# Fitting a helical minibinder to a polyketide cyclase family protein

The surface this binder covers is built from helices, strands and loops, with aromatic and aliphatic side chains interspersed with some charged ones. It belongs to a Marinilabiliaceae protein of the polyketide cyclase / dehydrase and lipid transport family.

Target sequence: MTRFESEIKDVNQPASAIYQVLSNFDNFDHLLPEDKISNWQSFGDSCRFEVVGLGQFGLKIVNKDADKMVKYTADGSVPFNFFLWVQLKEIDSSTTKIKVTLDADLNPMLKMVASGPLKKFVGLLAEAIASHTY

Starting binder, 65 residues: DEEEEEIIEEVEEALTQAIQILEEILSNPNASPTTIMAAFIIYLAALERLRRALRRAEEEEEEED

Structure prediction before any mutation:
């Protein structure tokens, strides 16, 4: 497994507010690139959607630890096995630290091509979680 | 040969498109967690096309021997 980690981000929210969004796809914002993704469906612990020309993909939650961690994996066919998780540590009633981690089972070719973009993705996800309106 | 080139061109277009989507998201400081996760999935879909195209090219080479 190849591991990518974000920087630790401060979020001006209690851990419970962040966890409630991350632990339920029904609570995610639905701003999607509609020319690339269609038929977004949320089922709470999983989501599904169509990627134009490639078929159906999705995410599912495989582990929850209330107010501390949510772990995701693919729901469907993917080029490599991965786990993506967000760790939360509440500092006080209004501030939480978070970190995003991705473990990906990359062969040498995928590791060469994808490591940069995947590291960037992990950082951007952490930043988006920190700036999201709860 | 011609068929293999068409496959490689399709994969390059898919990767280019996925990168362009990532760049659009990167230029938007207000991108939501959902948007970022969607971009990740689109990028995975492009990588899956690449993996399949490379496997097809390898199989054609083996059959010629």
């Amino acid at each position: 497994m190849t591991r990518f980690e974000s920087e630790i981000k401060d979020v001006n929210q209690p851990a419970s507010a962040i966890y409630q969004v991350l632990s339920n796809f029904d609570n995610f914002d639905h701003l999607l690139p509609e020319d690339k993704i269609s038929n977004w469906q949320s089922f709470g612990d999983s989501c599904r959607f169509e990627v134009v020309g490639l078929g159906q993909f999705g995410l599912k939650i495989v582990n929850k630890d209330a107010d501390k961690m949510v772990k995701y994996t693919a729901d469907g066919s993917v080029p490599f096995n991965f786990f993506l998780w967000v760790q939360l540590k509440e500092i006080d009633s209004s501030t939480t630290k978070i970190k995003v981690t991705l473990d990906a089972d990359l062969n040498p070719m995928l590791k060469m091509v994808a490591s940069g973009p995947l590291k960037k993705f992990v950082g951007l996800l952490a930043e988006a979680i920190a700036s999201h309106t709860y | 040969d011609e068929e293999e080139e068409e496959i490689i061109e399709e994969v390059e277009e898919a990767l280019t498109q996925a990168i362009q989507i990532l760049e659009e998201i990167l230029s938007n400081p207000n991108a939501s967690p959902t948007t970022i996760m969607a971009a990740f999935i689109i990028y995975l879909a492009a990588l899956e096309r690449l993996r399949r195209a490379l496997r097809r090219a390898e199989e054609e080479e083996e059959e010629e021997d």

All structures and binding outcomes here were predicted by computation, not measured. In the starting model, the binder's second helix supplied most of the interface. A script chose the mutations and applied each set to the running best. Mutations always refer to the binder, and target residues are labelled as such.

## Trial 1

The Ile21Val and Pro33Asp variant was predicted to be an impaired binder. Ile21 had rested against target Lys36, and binder Pro33 against target Ala128, Ile129 and His132. The variant could not be placed reliably, so its new contacts were unknown. A charge may have been unwelcome in the proline's largely nonpolar site.

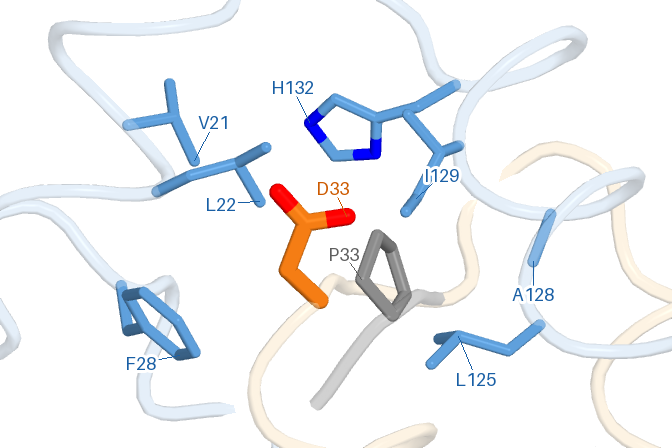
Pro33Asp near target Ala128, Ile129 and His132, with the old side chain gray, the new one orange and target residues blue. Dashes in these pictures mark polar contacts in a single prediction; the text follows the consensus of the predictions, so the two can differ.

## Trial 2

With Phe40Tyr, Ile41Leu and Leu47Phe, predicted binding weakened relative to the running best. Phe40 had sat among target Phe82, Leu102, Leu118 and Phe121, Ile41 against target Phe49, Phe57 and Leu59, and Leu47 beside target Pro79. Burying tyrosine's hydroxyl could have been costly, but no trustworthy complex emerged to support that idea.

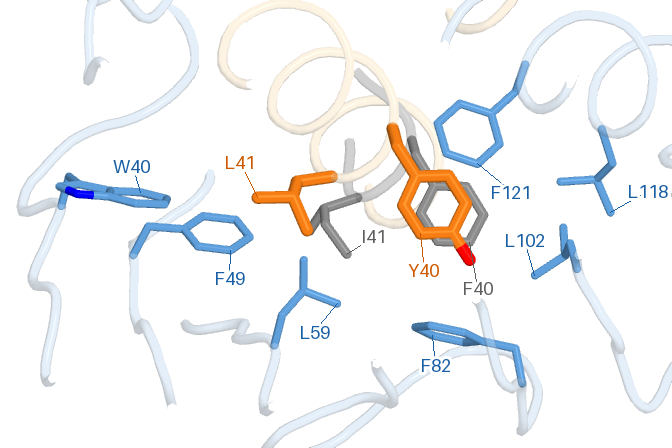
Phe40Tyr and Ile41Leu among target Phe49, Leu59, Phe82 and Phe121.

## Trial 3

Leu26Met with Ala46Trp gave a far stronger predicted binder, which became the running best. Residue 26 shifted from target Leu124 to Lys120. Where alanine had only grazed target Leu54, tryptophan lay against it, plausibly covering more nonpolar surface. Binder Gln20 also gained a hydrogen bond to target Lys36. Neither mutation was tested alone.

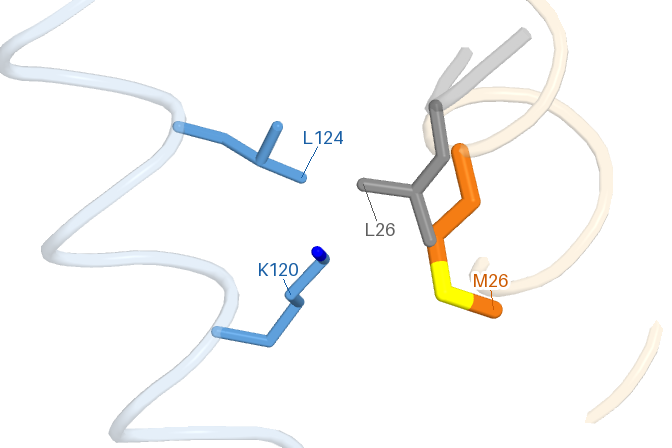
Leu26Met beside target Lys120 and Leu124.

## Trial 4

Swapped into the running best, Leu22Tyr, Ile25Glu and Tyr43Trp left predicted binding about the same and were not kept. All three positions lost touch with target Phe121, while binder Met26 and Ile36 picked it up. Glu25 met target Leu32 and Pro33, and Trp43 reached target Leu118, so gains and losses may have cancelled.

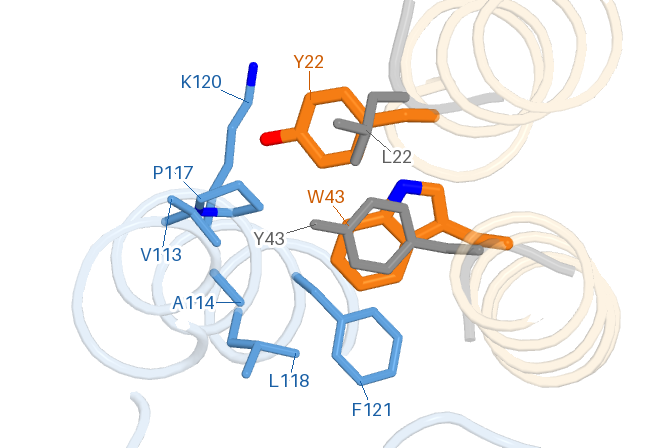
Tyr43Trp and Leu22Tyr around target Pro117, Leu118 and Phe121.

## Trial 5

For Glu24Tyr, Ala38Met and Arg51Tyr, the computed verdict was a roughly equivalent binder, and the running best stood. Tyr24 removed a negative charge near target Asp35. Met38 reached target Trp40 and Phe49, beyond alanine's range, and Tyr51 hydrogen-bonded to target Asn107. Binder Ile21 lost its contacts, however, perhaps offsetting these additions.

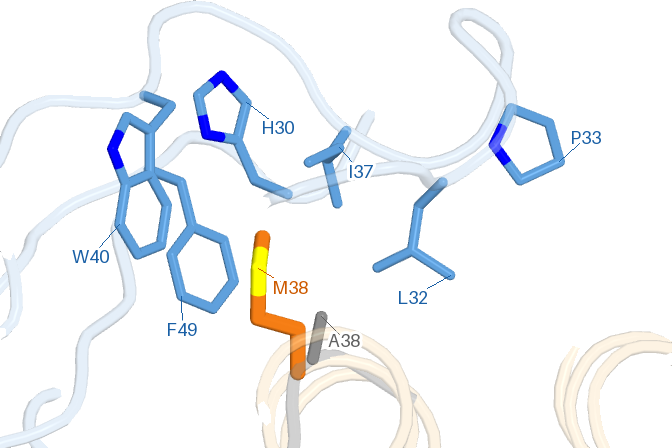
Ala38Met among target Leu32, Ile37, Trp40 and Phe49.

## Trial 6

Gln20Arg and Ile36Leu weakened predicted binding. Arg20 gave up the hydrogen bond to target Lys36, whose positive charge would tend to repel it. Leu36 still touched target Leu124 and Leu125, but binder Leu22 and Ile25 slipped off target Phe121.

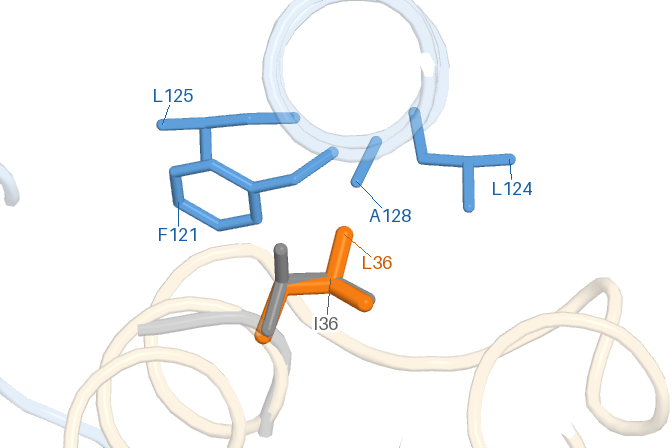
Ile36Leu beside target Phe121, Leu124 and Leu125.

## Trial 7

The variant carrying Ile21Leu, Ala45Phe and Trp46Leu was modelled as a far weaker binder. Leu21 let go of target Pro33 and Lys36, and Leu46 scarcely reached target Leu54, which tryptophan had covered. Phe45 kept target Phe57 and added target Pro79, though its bulk may have disturbed the fit.

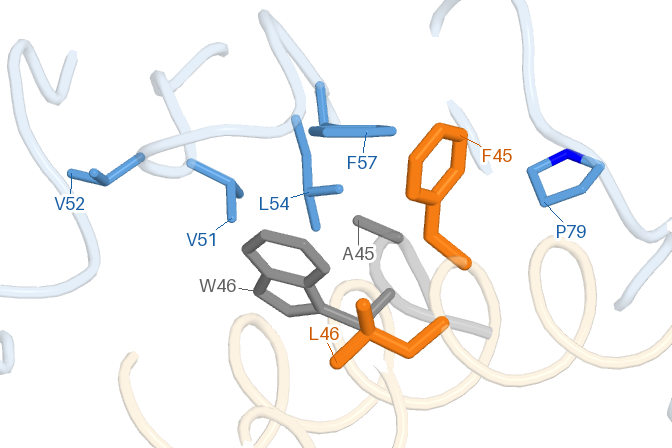
Ala45Phe and Trp46Leu near target Leu54, Phe57 and Pro79.

## Trial 8

Introducing Leu44Val and Trp46Phe sharply impaired predicted binding. The shorter Val44 retained target Pro79 and Phe80 but lost Val78 and Phe82. Phe46 still met target Leu54, with a smaller ring. As in trial 7, a large loss accompanied the removal of Trp46, suggesting that its broad face mattered.

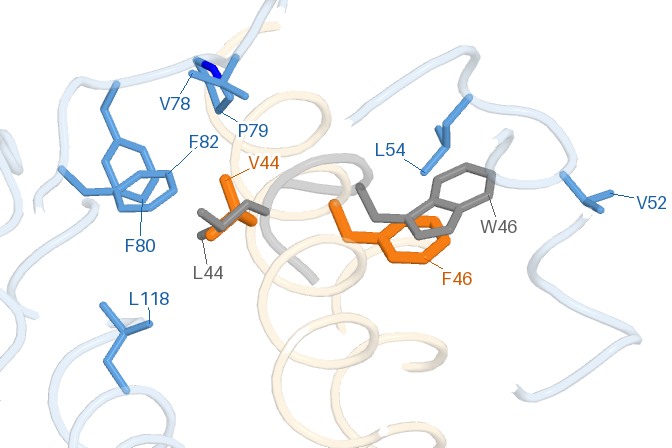
Leu44Val and Trp46Phe with target Leu54, Val78, Pro79, Phe80 and Phe82.

## Trial 9

The Thr35Gln, Ala38Ile and Glu48Gln variant was predicted to be an improved binder and became the running best. Gln35 preserved hydrogen bonding to the backbone of target Leu31, while Ile38 filled space against target Pro33, Ile37, Trp40 and Phe49. Gln48 formed hydrogen bonds to target Ser77 and the Val78 backbone. Unlike glutamate, its amide can donate hydrogen bonds, which may have suited this loop, although the credit could not be divided.

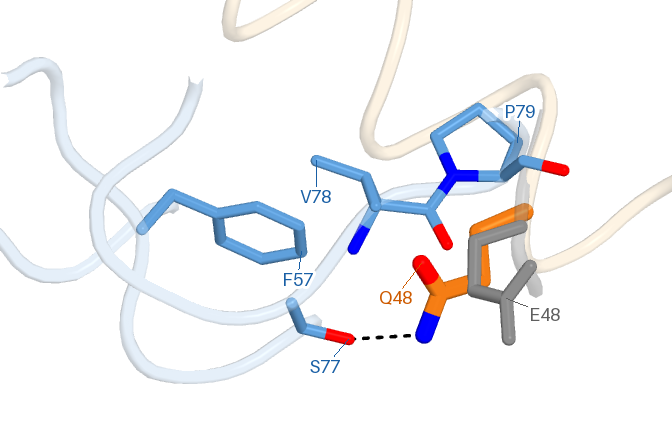
Glu48Gln beside target Ser77, Val78 and Pro79.

## Trial 10

With Leu22Lys, Phe40Gly and Ile42Tyr, predicted binding fell far below the running best. Glycine removed the ring that had occupied the pocket of target Phe82, Leu102, Leu118 and Phe121, probably leaving a costly cavity. Lys22 only brushed target Pro117, while Tyr42 kept isoleucine's partners.

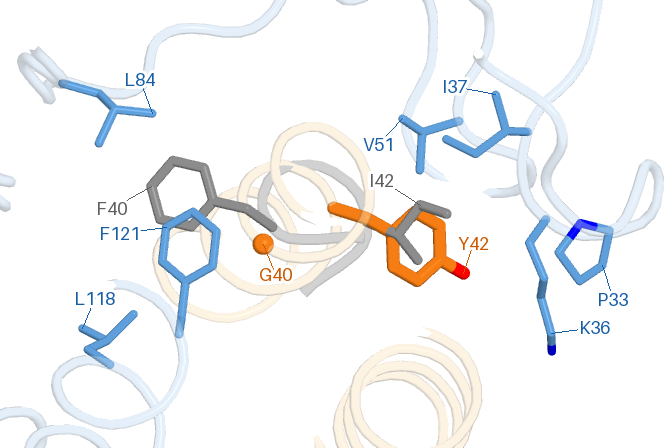
Ile42Tyr and Phe40Gly with target Lys36, Ile37, Val51, Leu118 and Phe121.

## Trial 11

Glu24Tyr, Ile36Leu, Phe40Asn and Leu44Val made a much weaker predicted binder. Small, polar Asn40 retained only target Phe121 from the hydrophobic pocket. Tyr24 sacrificed the salt bridge that Glu24 now made with target Lys36, and Leu36 and Val44 both shed nonpolar contacts. Any of these could have contributed.

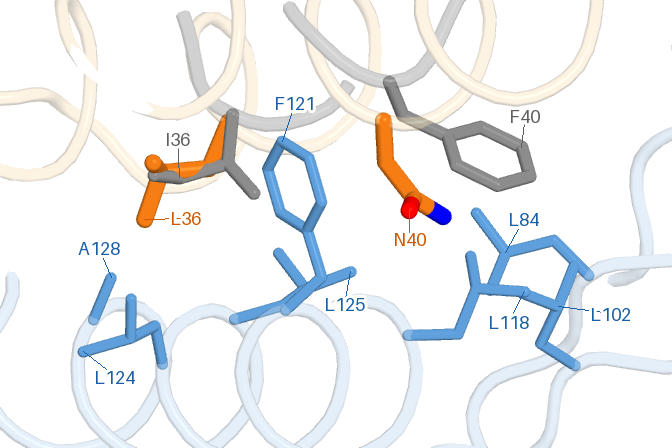
Phe40Asn and Ile36Leu near target Leu102, Leu118, Phe121 and Leu125.

## Trial 12

Placed in the running best, Ile21Tyr, Pro33Val, Gln48Trp and Arg49Trp greatly impaired computed binding. The tryptophans stayed against the target but forfeited hydrogen bonds: Gln48's to target Ser77 and Val78, and Arg49's to the backbone of target Gly53. Val33 traded target His132 for Phe28. Aromatic bulk may have been a poor substitute for those polar links.

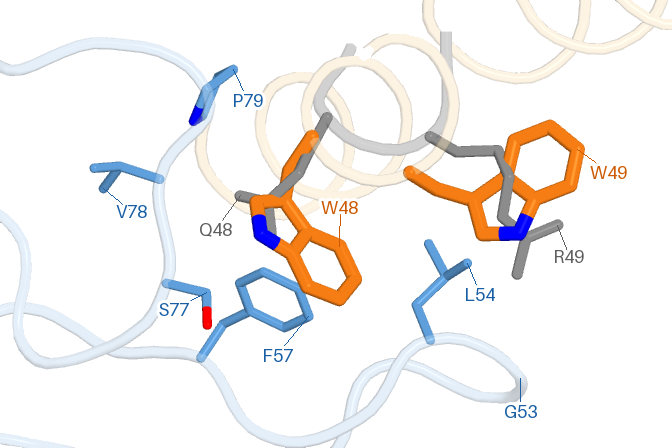
Gln48Trp and Arg49Trp beside target Gly53, Leu54, Ser77 and Val78.

## Trial 13

For Ile41Tyr and Leu54Tyr, the predicted verdict was a severely impaired binder. Tyr41 kept isoleucine's partners, added target Ala74, Val78 and Phe82, and hydrogen-bonded to the backbone of target Gly58. Tyr54 remained on target Met109. These richer contacts did not explain the loss, though crowding at position 41 was possible.

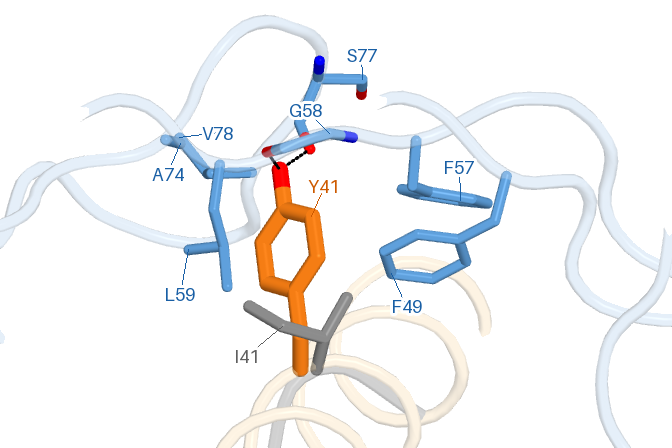
Ile41Tyr among target Phe49, Phe57, Gly58, Leu59 and Ala74.

## Trial 14

Ile38Lys, Ala39Leu and Ile42Leu weakened predicted binding by a wide margin. Lys38 made a salt bridge with target Asp29 and backbone hydrogen bonds, but abandoned target Pro33, Ile37 and Phe49. Those polar gains may not have repaid the lost hydrophobic burial. Leu39 hardly engaged the target, and Leu42 kept the same neighbours.

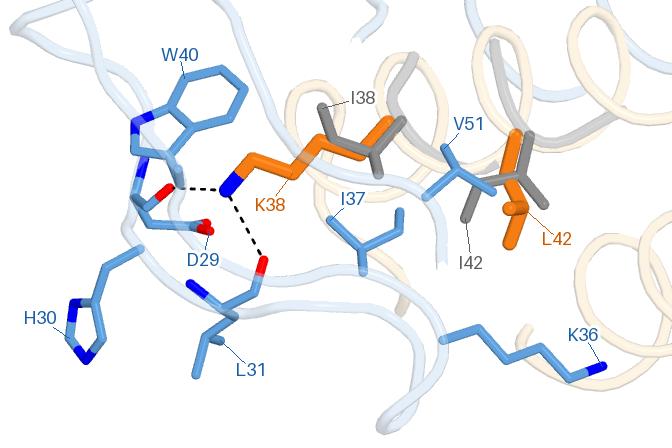
Ile38Lys and Ile42Leu near target Asp29, Leu31, Ile37 and Trp40.

## Trial 15

The variant with Glu23Val, Ser27Ala, Ile41Met and Leu44Val was a stronger predicted binder and became the running best. Positions 23 and 27 had no lasting target contact before or after. Flexible Met41 kept target Phe49, Phe57 and Leu59 and extended to Phe82. Val44 left target Phe80 and Phe82, settling against Val78 and Pro79. Methionine may have compensated for the smaller valine, which had previously appeared only in losing combinations.

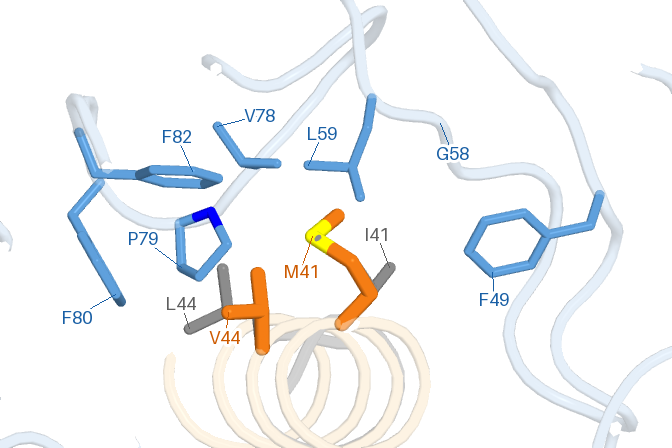
Ile41Met and Leu44Val with target Phe49, Leu59, Val78, Pro79 and Phe82.

## Trial 16

Swapping in Thr34Gly and Ile36Leu impaired modelled binding. Threonine had leaned on target Phe28 and Asp29 and hydrogen-bonded to the latter's backbone. Glycine lost that bond and most of the contact, and it also tends to destabilize helices. Leu36 kept its neighbours, but binder Leu22 came away from target Lys120 and Phe121.

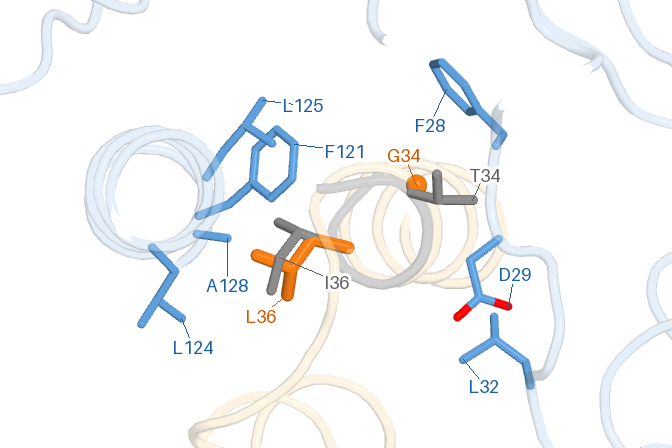
Ile36Leu and Thr34Gly near target Phe28, Asp29, Leu124 and Leu125.

## Trial 17

The Ile7Glu, Thr34Gly, Gln48Leu and Leu54Tyr variant was predicted to be a greatly impaired binder. Gly34 again lost the bond to target Asp29, and nonpolar Leu48 could not hydrogen-bond to target Ser77 or Val78. Position 7 stayed clear of the interface and Tyr54 still met target Met109, making the missing bonds the likelier explanation.

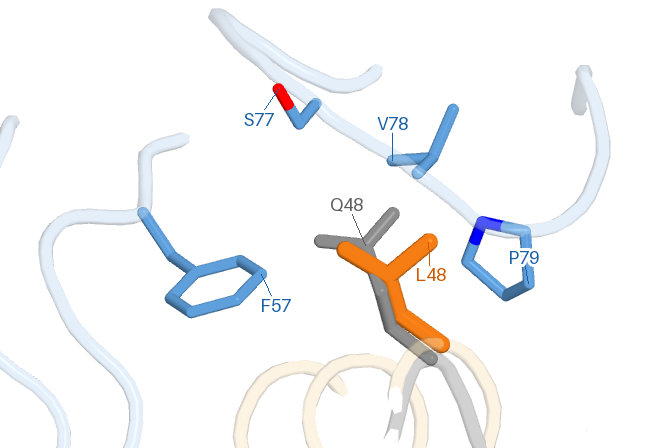
Gln48Leu beside target Phe57, Ser77, Val78 and Pro79.

## Trial 18

With Ile36Leu, Met37Ile and Leu54Lys, predicted binding weakened, and the running best stood. All three positions kept their partners, and binder Ile37 added target Leu84, so the direct contacts offered little explanation. Elsewhere, binder Leu22 lost target Lys120 and Phe121, as in trial 16, which shared Ile36Leu.

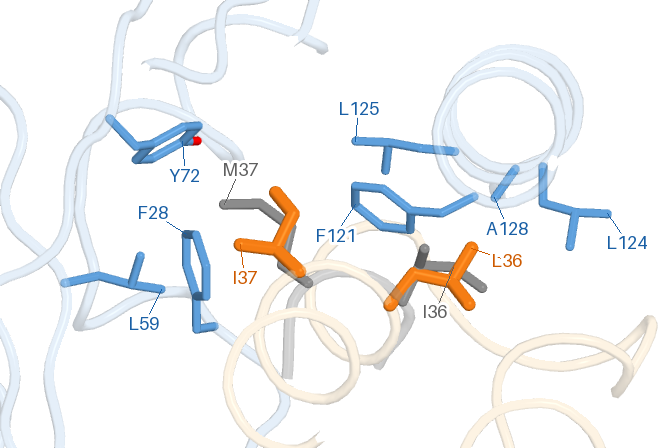
Met37Ile and Ile36Leu among target Phe28, Tyr72, Leu124 and Leu125.

## What this target wants from a binder

The best design came from trial 15 and was predicted to bind far better than the start. It carried Leu26Met and Ala46Trp from trial 3, Thr35Gln, Ala38Ile and Glu48Gln from trial 9, and finally Glu23Val, Ser27Ala, Ile41Met and Leu44Val.

Final sequence: DEEEEEIIEEVEEALTQAIQILVEIMANPNASPTQIMIAFMIYVAWLQRLRRALRRAEEEEEEED

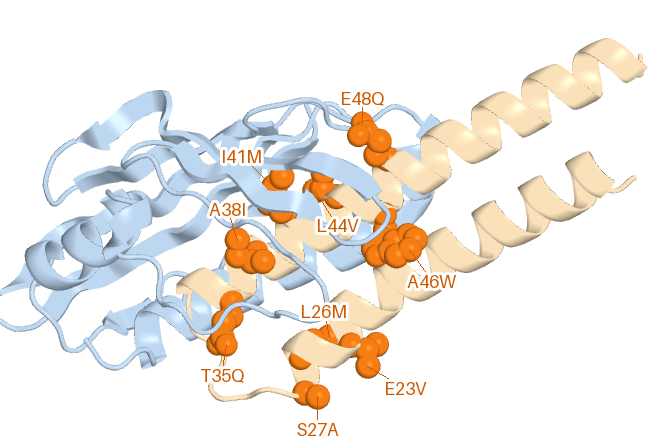
The whole final complex, with the target pale blue, the binder pale orange and side chains that differ from the start as orange spheres.

Because mutations always came in groups, preferences at single positions are inferences. The predictions favor a hydrophobic face on the binder's second helix: Phe40 in the pocket around target Phe82 and Phe121, a nonpolar Ile38 against target Trp40 and Phe49, flexible Met41 paired with small Val44, and broad Trp46 over target Leu54.

Around that core, they favor side chains that hydrogen-bond to the target's loops, namely binder Thr34, Gln35, Gln48 and Arg49. The first helix adds Leu22 and Met26 near target Lys120, and an acidic Glu24 opposite target Lys36.

The predictions argue against shrinking Phe40 or Trp46, adding polarity at binder position 40, putting lysine at 38 or tyrosine at 41, and removing the hydrogen bonds at 34 and 48. Even conservative Ile36Leu appeared only in weaker predicted binders, as did replacements of binder Ile21, Pro33 and Leu54. Overall, they favor a closely fitted nonpolar core with its surrounding hydrogen bonds intact over simply touching more of the target.